Nanobody variants against the Tn916 excisionase

The target was the excisionase of transposon Tn916, from Eubacteriales, a small DNA-binding protein that helps the transposon leave its host DNA.

Target sequence: MTDTTINEISTAPVCVNRKEFMKILGCGQYTADKIARQSGARVEIGRRVLIYMPKVNQYLSDVTNLK

The site was a largely helical surface, with a few loop residues, that mixed hydrophobic, polar and charged side chains. The binder was a nanobody (VHH).

Starting sequence: QWQLVESGGGLVQAGGSLRLSCTASGFTSNIIGMGWYRQTAGNEREWVAFIYKGGYTSYADSVKGRFTISRDNAKNTVYLQMNSLKPEDTAVYYCAAFRVSSSGGDLTFYAYWGQGTPVTVSS

Co-folded model of the target and the binder:
Amino acid sequence: MTDTTINEISTAPVCVNRKEFMKILGCGQYTADKIARQSGARVEIGRRVLIYMPKVNQYLSDVTNLK
Amino acid sequence: QWQLVESGGGLVQAGGSLRLSCTASGFTSNIIGMGWYRQTAGNEREWVAFIYKGGYTSYADSVKGRFTISRDNAKNTVYLQMNSLKPEDTAVYYCAAFRVSSSGGDLTFYAYWGQGTPVTVSS
Repeated sequence: MTDTTINEISTAPVCVNRKEFMKILGCGQYTADKIARQSGARVEIGRRVLIYMPKVNQYLSDVTNLK
Repeated sequence: QWQLVESGGGLVQAGGSLRLSCTASGFTSNIIGMGWYRQTAGNEREWVAFIYKGGYTSYADSVKGRFTISRDNAKNTVYLQMNSLKPEDTAVYYCAAFRVSSSGGDLTFYAYWGQGTPVTVSS
């Protein structure tokens, strides 16, 4: 693992937790949860909920390509 | 009213660089992100890069490592720095903004598009 993460420009993480996802979207829990579910990006591992960002990106790209 | 205005397109040689700008006006709330798409004649628009309100960025595989999306919140402007340009990058580049609204318990998504700025990369 890199020991210079604070000093490098790194790629954005592929999965984020719910709190991070809310910050990324700039919206409340209800709206964020609904987007995660509608996009199919929600992943449950034990008690943890993660959001798989490529699926969110795909979902938003799909809805924005419609006129 | 909502308006997105792109600029910075033009003609450049392969290997060169361009910086696109997109300024949004009339947006007051609920923008979840902005991004860049591109289109060649006869094809569907292709996603290029996206920056979320919270700063998370994502890129299409074809541009990773060459393009960088960034923003200036004070100017309500998003930038696309395009480096190491290839003839395959030739397209009309469109800025898009995504808004979400909650009404009656349902989410509605709105996409707003700019007019497009042409980019030509000569070999």

All structures and binding outcomes described here were computed predictions, not experimental measurements. Residues are numbered sequentially along each chain, without an antibody numbering scheme, and belong to the binder unless assigned to the target.

In the starting model, CDR2 lay against target Ile24, Leu25, Met53 and Asn57, while CDR3 reached from target Tyr30 and Lys34 across to Val63 and Thr64. All three CDRs touched target Leu60. Each mutant was made from, and compared with, the best design so far, called the incumbent.

Asp106Tyr, in CDR3, ranked about the same as the starting design. The aspartate had formed a salt bridge with target Lys34, whereas the tyrosine found no lasting partner, and Gly105 lost its backbone hydrogen bond to target Tyr30. New packing by Tyr52 on target Asn57 and by Leu107 on target Ile35 may have offset these losses.

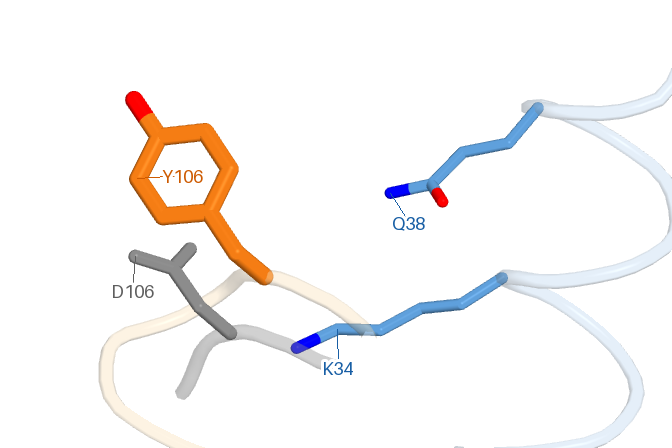
Asp106Tyr is shown near target Lys34 and Gln38, with the old side chain gray, the new one orange and target residues blue. In every panel, a dashed line is a polar contact in that particular model; only those that persist from model to model count as bonds in the text.

The CDR2 substitution Tyr56Val was predicted to diminish binding. The tyrosine had rested against target Ala12, Pro13, Ile24 and Met53 and hydrogen-bonded to the Pro13 backbone. The mutant could not be placed reliably, but a short, branched valine probably could not span that patch.

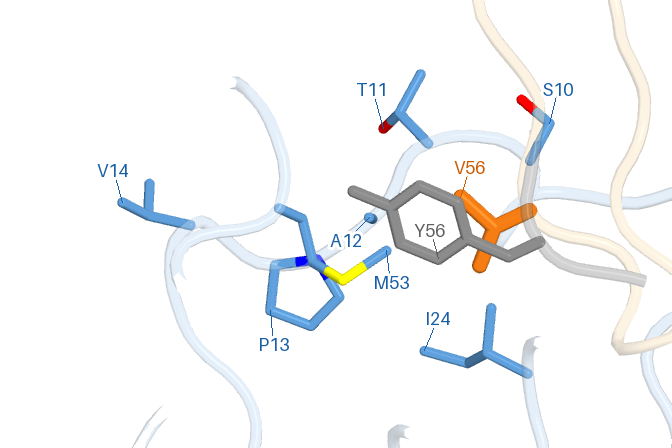
Tyr56Val is shown with target Ala12, Pro13, Ile24 and Met53.

A mutant combining Tyr52Asp in CDR2 with Phe98Ser and Leu107Phe in CDR3 ranked far worse. Tyr52 had covered target Ile24, Leu25, Met53, Val56 and Leu60, Phe98 had met target Leu60 and Thr64, and Leu107 had leaned on target Lys34. No dependable binding geometry emerged. Trading two aromatic rings for small polar groups plausibly spoiled the hydrophobic fit, although the three effects were not separated.

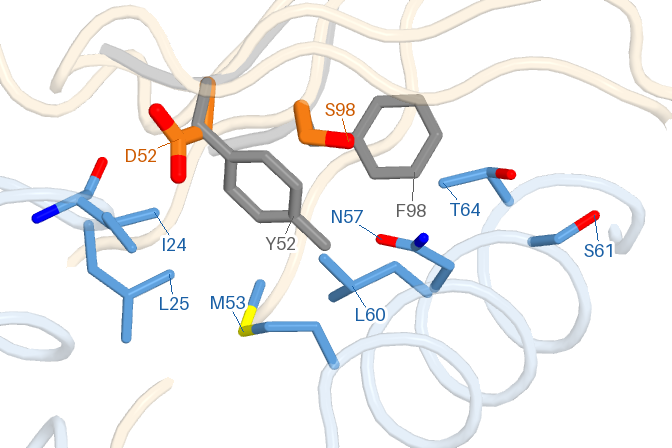
Tyr52Asp and Phe98Ser are laid onto the earlier design's pose, near target Ile24, Met53, Leu60 and Thr64.

With Tyr56Phe, computed binding was essentially unchanged. Phenylalanine gave up the contacts with target Ala12 and Pro13, including the hydrogen bond, but kept target Ile24 and Met53 and added Val14. Set beside the valine result, this suggested that the ring mattered more than its hydroxyl.

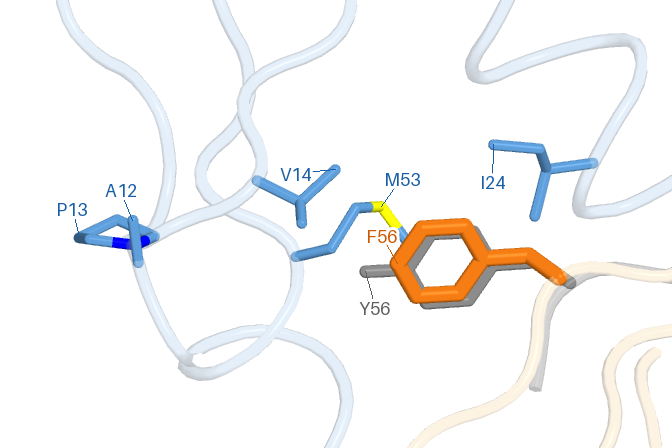
Tyr56Phe is shown with target Pro13, Val14, Ile24 and Met53.

Tyr52Ser, made alone, was strongly disfavored by the calculation. The tyrosine had paired broad hydrophobic packing with a hydrogen bond to target Asn57, and without it the binder's placement became uncertain. Serine also carries a hydroxyl, but presumably lacked both the reach and the nonpolar surface to fill that role.

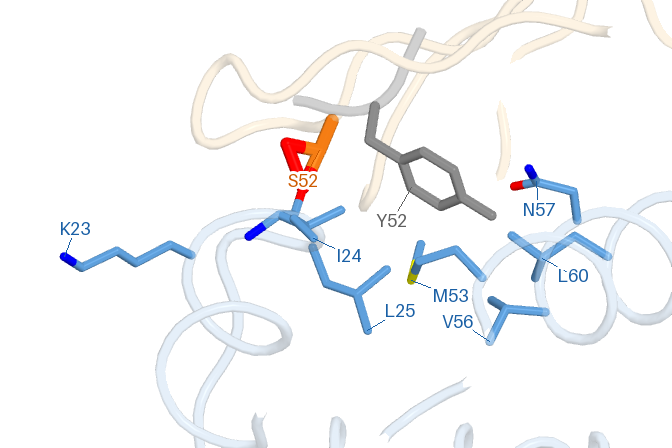
Tyr52Ser is shown among target Ile24, Leu25, Met53, Asn57 and Leu60.

Thr57Asn, also in CDR2, made no appreciable difference to the ranking. Threonine had only grazed target Ala12, and asparagine made no persistent contact, as might be expected of a polar exchange at the edge of an interface.

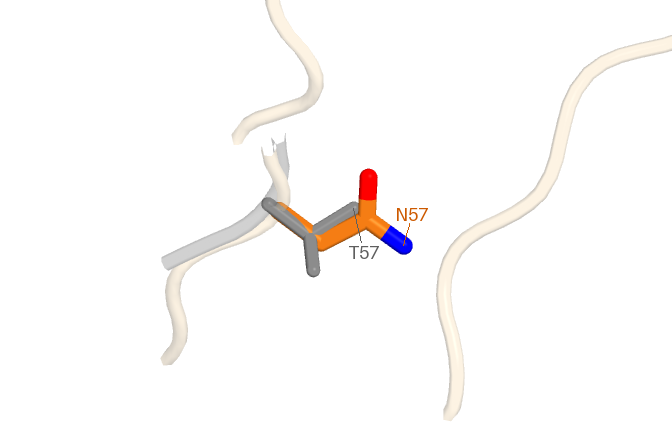
Thr57Asn is shown with no target residue near enough to draw.

Ile32Met in CDR1, together with Lys53Phe and Tyr56Leu in CDR2, gave a mutant predicted to bind more weakly. Ile32 had touched target Leu60, and Lys53 had brushed target Ile24, Leu25 and Gly26. The new complex was too uncertain to assign contacts. Loss of the ring at position 56 would fit the earlier results, but either of the other substitutions could have contributed.

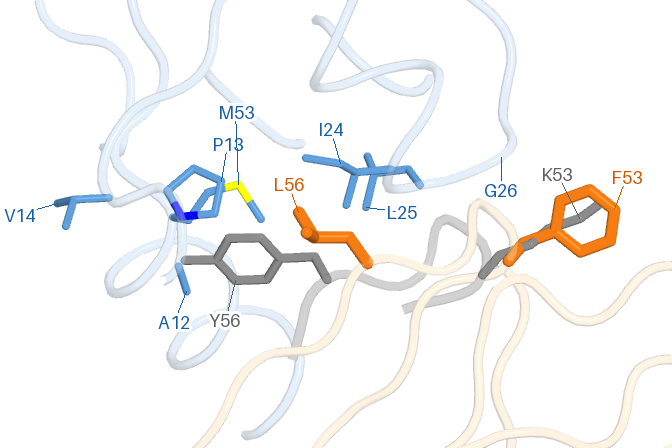
Tyr56Leu and Lys53Phe are shown with target Pro13, Ile24, Leu25, Gly26 and Met53.

Computed binding went down with Leu107Asp in CDR3. Leucine had packed against target Lys34, and although an aspartate might in principle pair with that lysine, no trustworthy model of the complex resulted. The position probably relied on nonpolar contact with the lysine's hydrocarbon stem, which a carboxylate supplies poorly.

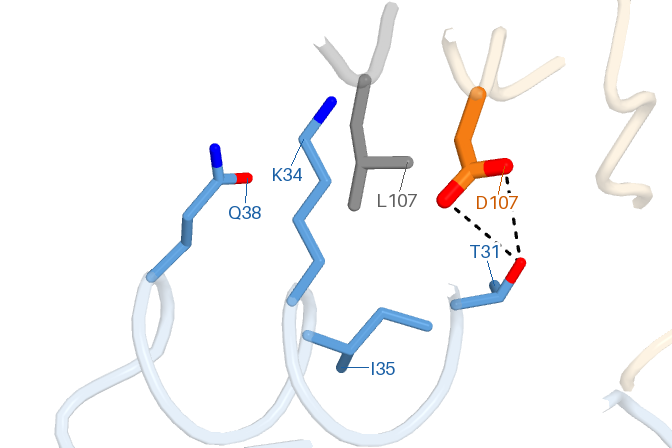
Leu107Asp is shown beside target Thr31, Lys34, Ile35 and Gln38.

Ala111Asn, further along CDR3, ranked roughly level with the incumbent. Packing against target Thr64 gave way to a hydrogen bond with that residue's backbone. Ser102 gained contact with target Tyr30 and Leu107 with target Ile35 and Gln38, while Phe109 lost target Ile35, a rearrangement with no evident net benefit.

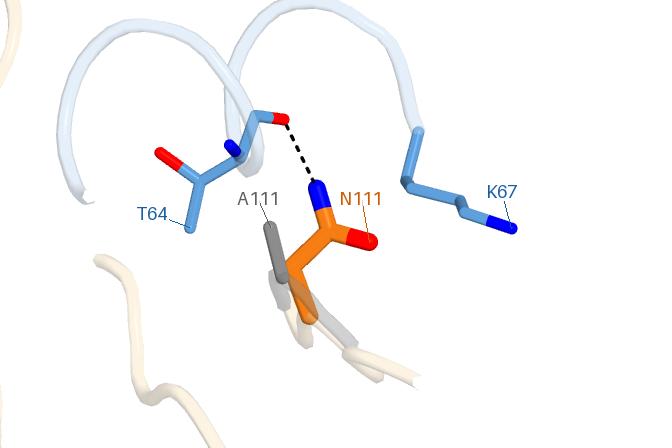
Ala111Asn is shown with target Thr64 and Lys67.

The calculation was indifferent to Lys53Trp in CDR2. Where lysine had made only glancing contact, tryptophan lay against target Leu25 and Gly26, and its backbone hydrogen-bonded to that of target Ile24. Leu107 gained target Ile35, but Tyr56 lost its packing on target Pro13. Added contact did not ensure a better rank, and the starting design remained the incumbent.

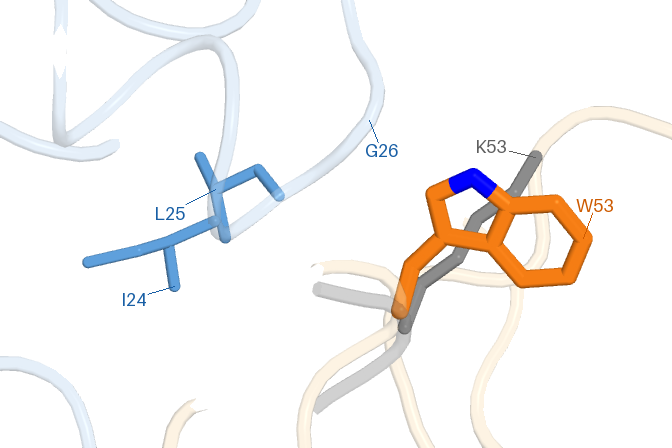
Lys53Trp is shown beside target Ile24, Leu25 and Gly26.

The CDR3 mutant Phe109Val was predicted to bind far more tightly and became the incumbent. Phenylalanine had contacted target Ile35, Tyr59, Leu60 and Val63, of which valine kept only Tyr59 and Val63. Elsewhere, however, Ile32 gained packing on target Leu25, Phe50 on target Leu60 and Leu107 on target Ile35. The bulky ring may have propped the surfaces apart, with the smaller hydrophobic side chain letting all three loops settle.

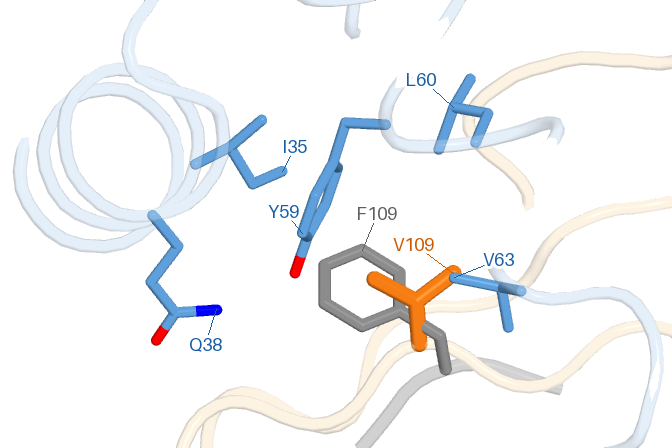
Phe109Val is shown among target Ile35, Tyr59, Leu60 and Val63.

On this background, Ile32Leu in CDR1 ranked worse. Leucine retained the contact with target Leu25 and added target Ile35, but a backbone hydrogen bond between Lys53 and target Ile24, present in the incumbent, disappeared. Moving the side chain's branch point may have disturbed the seating of neighboring CDR2.

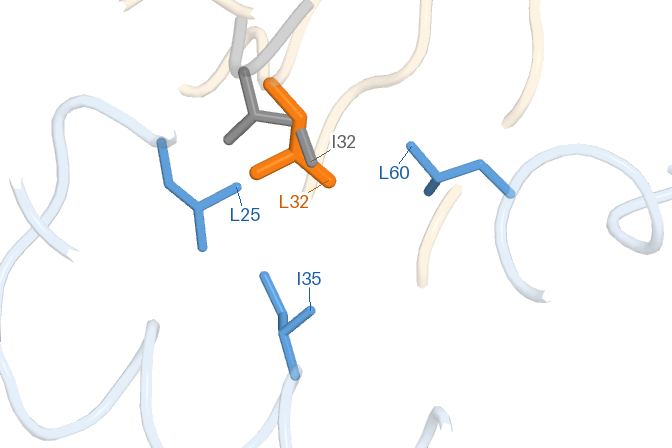
Ile32Leu is shown with target Leu25, Ile35 and Leu60.

Gly33Val in CDR1, combined with Ser102Ile and Leu107Val in CDR3, was predicted to boost binding, and all three were carried forward. Val33 lightly touched target Leu60, where glycine had made no stable contact. Ile102 packed against target Tyr30 and Thr31, whereas serine had merely skimmed Tyr30. Val107 kept leucine's contacts with target Thr31, Lys34 and Ile35 and added a backbone hydrogen bond to target Gln38, while framework Tyr37 lost its packing on target Ser61. Better nonpolar coverage was a plausible cause, but no single substitution could be credited.

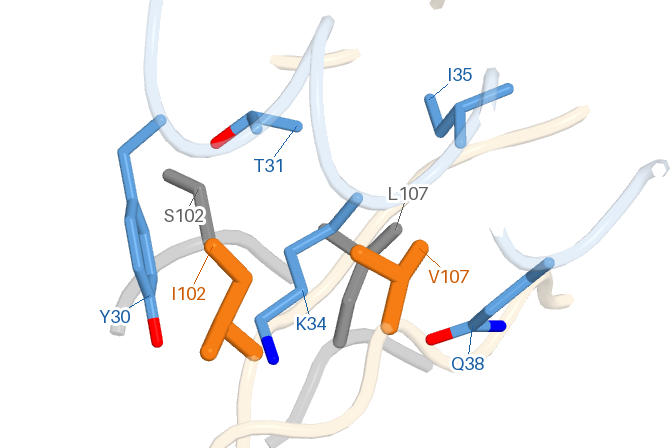
Leu107Val and Ser102Ile are shown along target Tyr30, Thr31, Lys34, Ile35 and Gln38.

Computed binding fell sharply with Phe50Gln in CDR2. The ring had lain across target Asn57, Leu60 and Ser61, whereas glutamine offered only a hydrogen bond to Asn57. Lys53 also lost contact with target Gly26. A polar link apparently could not replace a flat hydrophobic face against this helix.

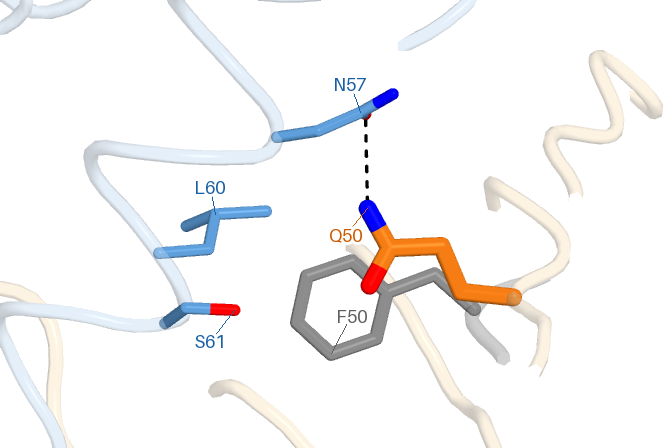
Phe50Gln is shown with target Asn57, Leu60 and Ser61.

The combination of Phe50Gly and Tyr52Phe in CDR2 with Ile102Leu in CDR3 ranked far below the incumbent. Glycine left position 50 without a steady contact. Phe52 kept the hydrophobic packing and added target Val56 but could not hydrogen-bond to target Asn57, and Leu102 held target Tyr30 while losing Thr31. Lys53 lost its links to target Ile24 and Gly26, although Tyr37 regained target Ser61. Removing the Phe50 ring probably contributed, but the cost of each substitution remained unknown.

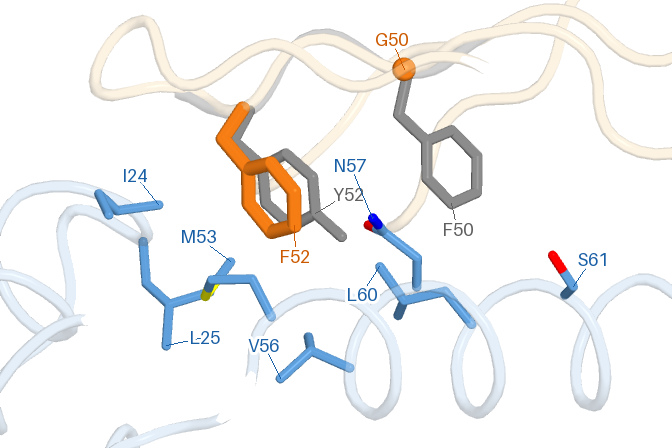
Tyr52Phe and Phe50Gly are shown with target Ile24, Met53, Val56, Asn57, Leu60 and Ser61.

Phe50Thr was disfavored by the calculation. Threonine maintained none of the ring's contacts, and again Lys53 lost target Gly26 as Tyr37 recovered target Ser61. Like glutamine and glycine, it seemed unable to cover the helix surface as phenylalanine had.

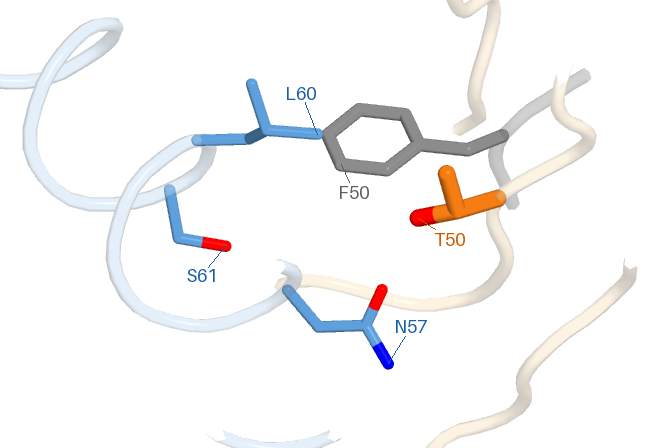
Phe50Thr is shown beside target Asn57, Leu60 and Ser61.

With Phe98Val in CDR3, computed binding went up, and the substitution was kept. In the incumbent, phenylalanine had rested on target Leu60, whereas valine met target Thr64. Asn30 gained a hydrogen bond to the backbone of target Gly26, and the framework engaged target Asn65 through Tyr37 packing and an Arg45 backbone hydrogen bond. Phe50 lost target Asn57 and Lys53 lost target Gly26. As at position 109, reduced bulk may have allowed a better overall fit.

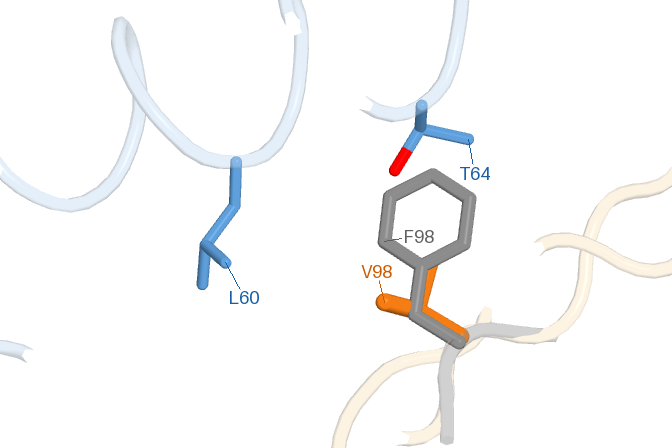
Phe98Val is shown with target Leu60 and Thr64.

This mutant was the best design overall and ranked far better than the start, with a confidently predicted interface. It carried Gly33Val, Phe98Val, Ser102Ile, Leu107Val and Phe109Val.

Final sequence: QWQLVESGGGLVQAGGSLRLSCTASGFTSNIIVMGWYRQTAGNEREWVAFIYKGGYTSYADSVKGRFTISRDNAKNTVYLQMNSLKPEDTAVYYCAAVRVSISGGDVTVYAYWGQGTPVTVSS

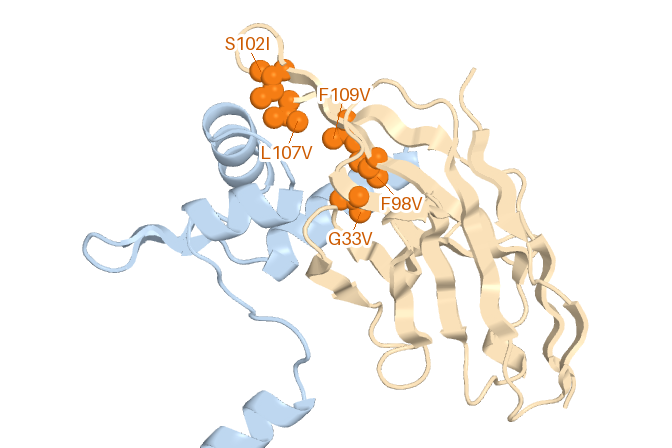
The final complex is shown with the target pale blue, the binder pale orange and the side chains that differ from the start as orange spheres.

The predictions favored a binder with an aromatic CDR2: Phe50 against target Leu60 and Ser61, Tyr52 across the hydrophobic patch around target Leu25 with a hydrogen bond to target Asn57, and tyrosine or phenylalanine at position 56 over target Ile24 and Met53. In CDR3 they favored compact aliphatic side chains, above all Val109 against target Tyr59 and Val63, and also Val98 against target Thr64. Ile102 and Val107, along the target helix from Tyr30 to Gln38, were supported only as a group with Val33. Framework Tyr37, Arg45, Trp47 and Trp113 extended the modelled interface along the target's C-terminal stretch but were never varied.

The calculation tolerated the single substitutions at positions 53, 57, 106 and 111 without rewarding them. It argued against removing the CDR2 rings, placing aspartate at 107, exchanging Ile32 for leucine, or keeping bulky phenylalanines at 98 and 109.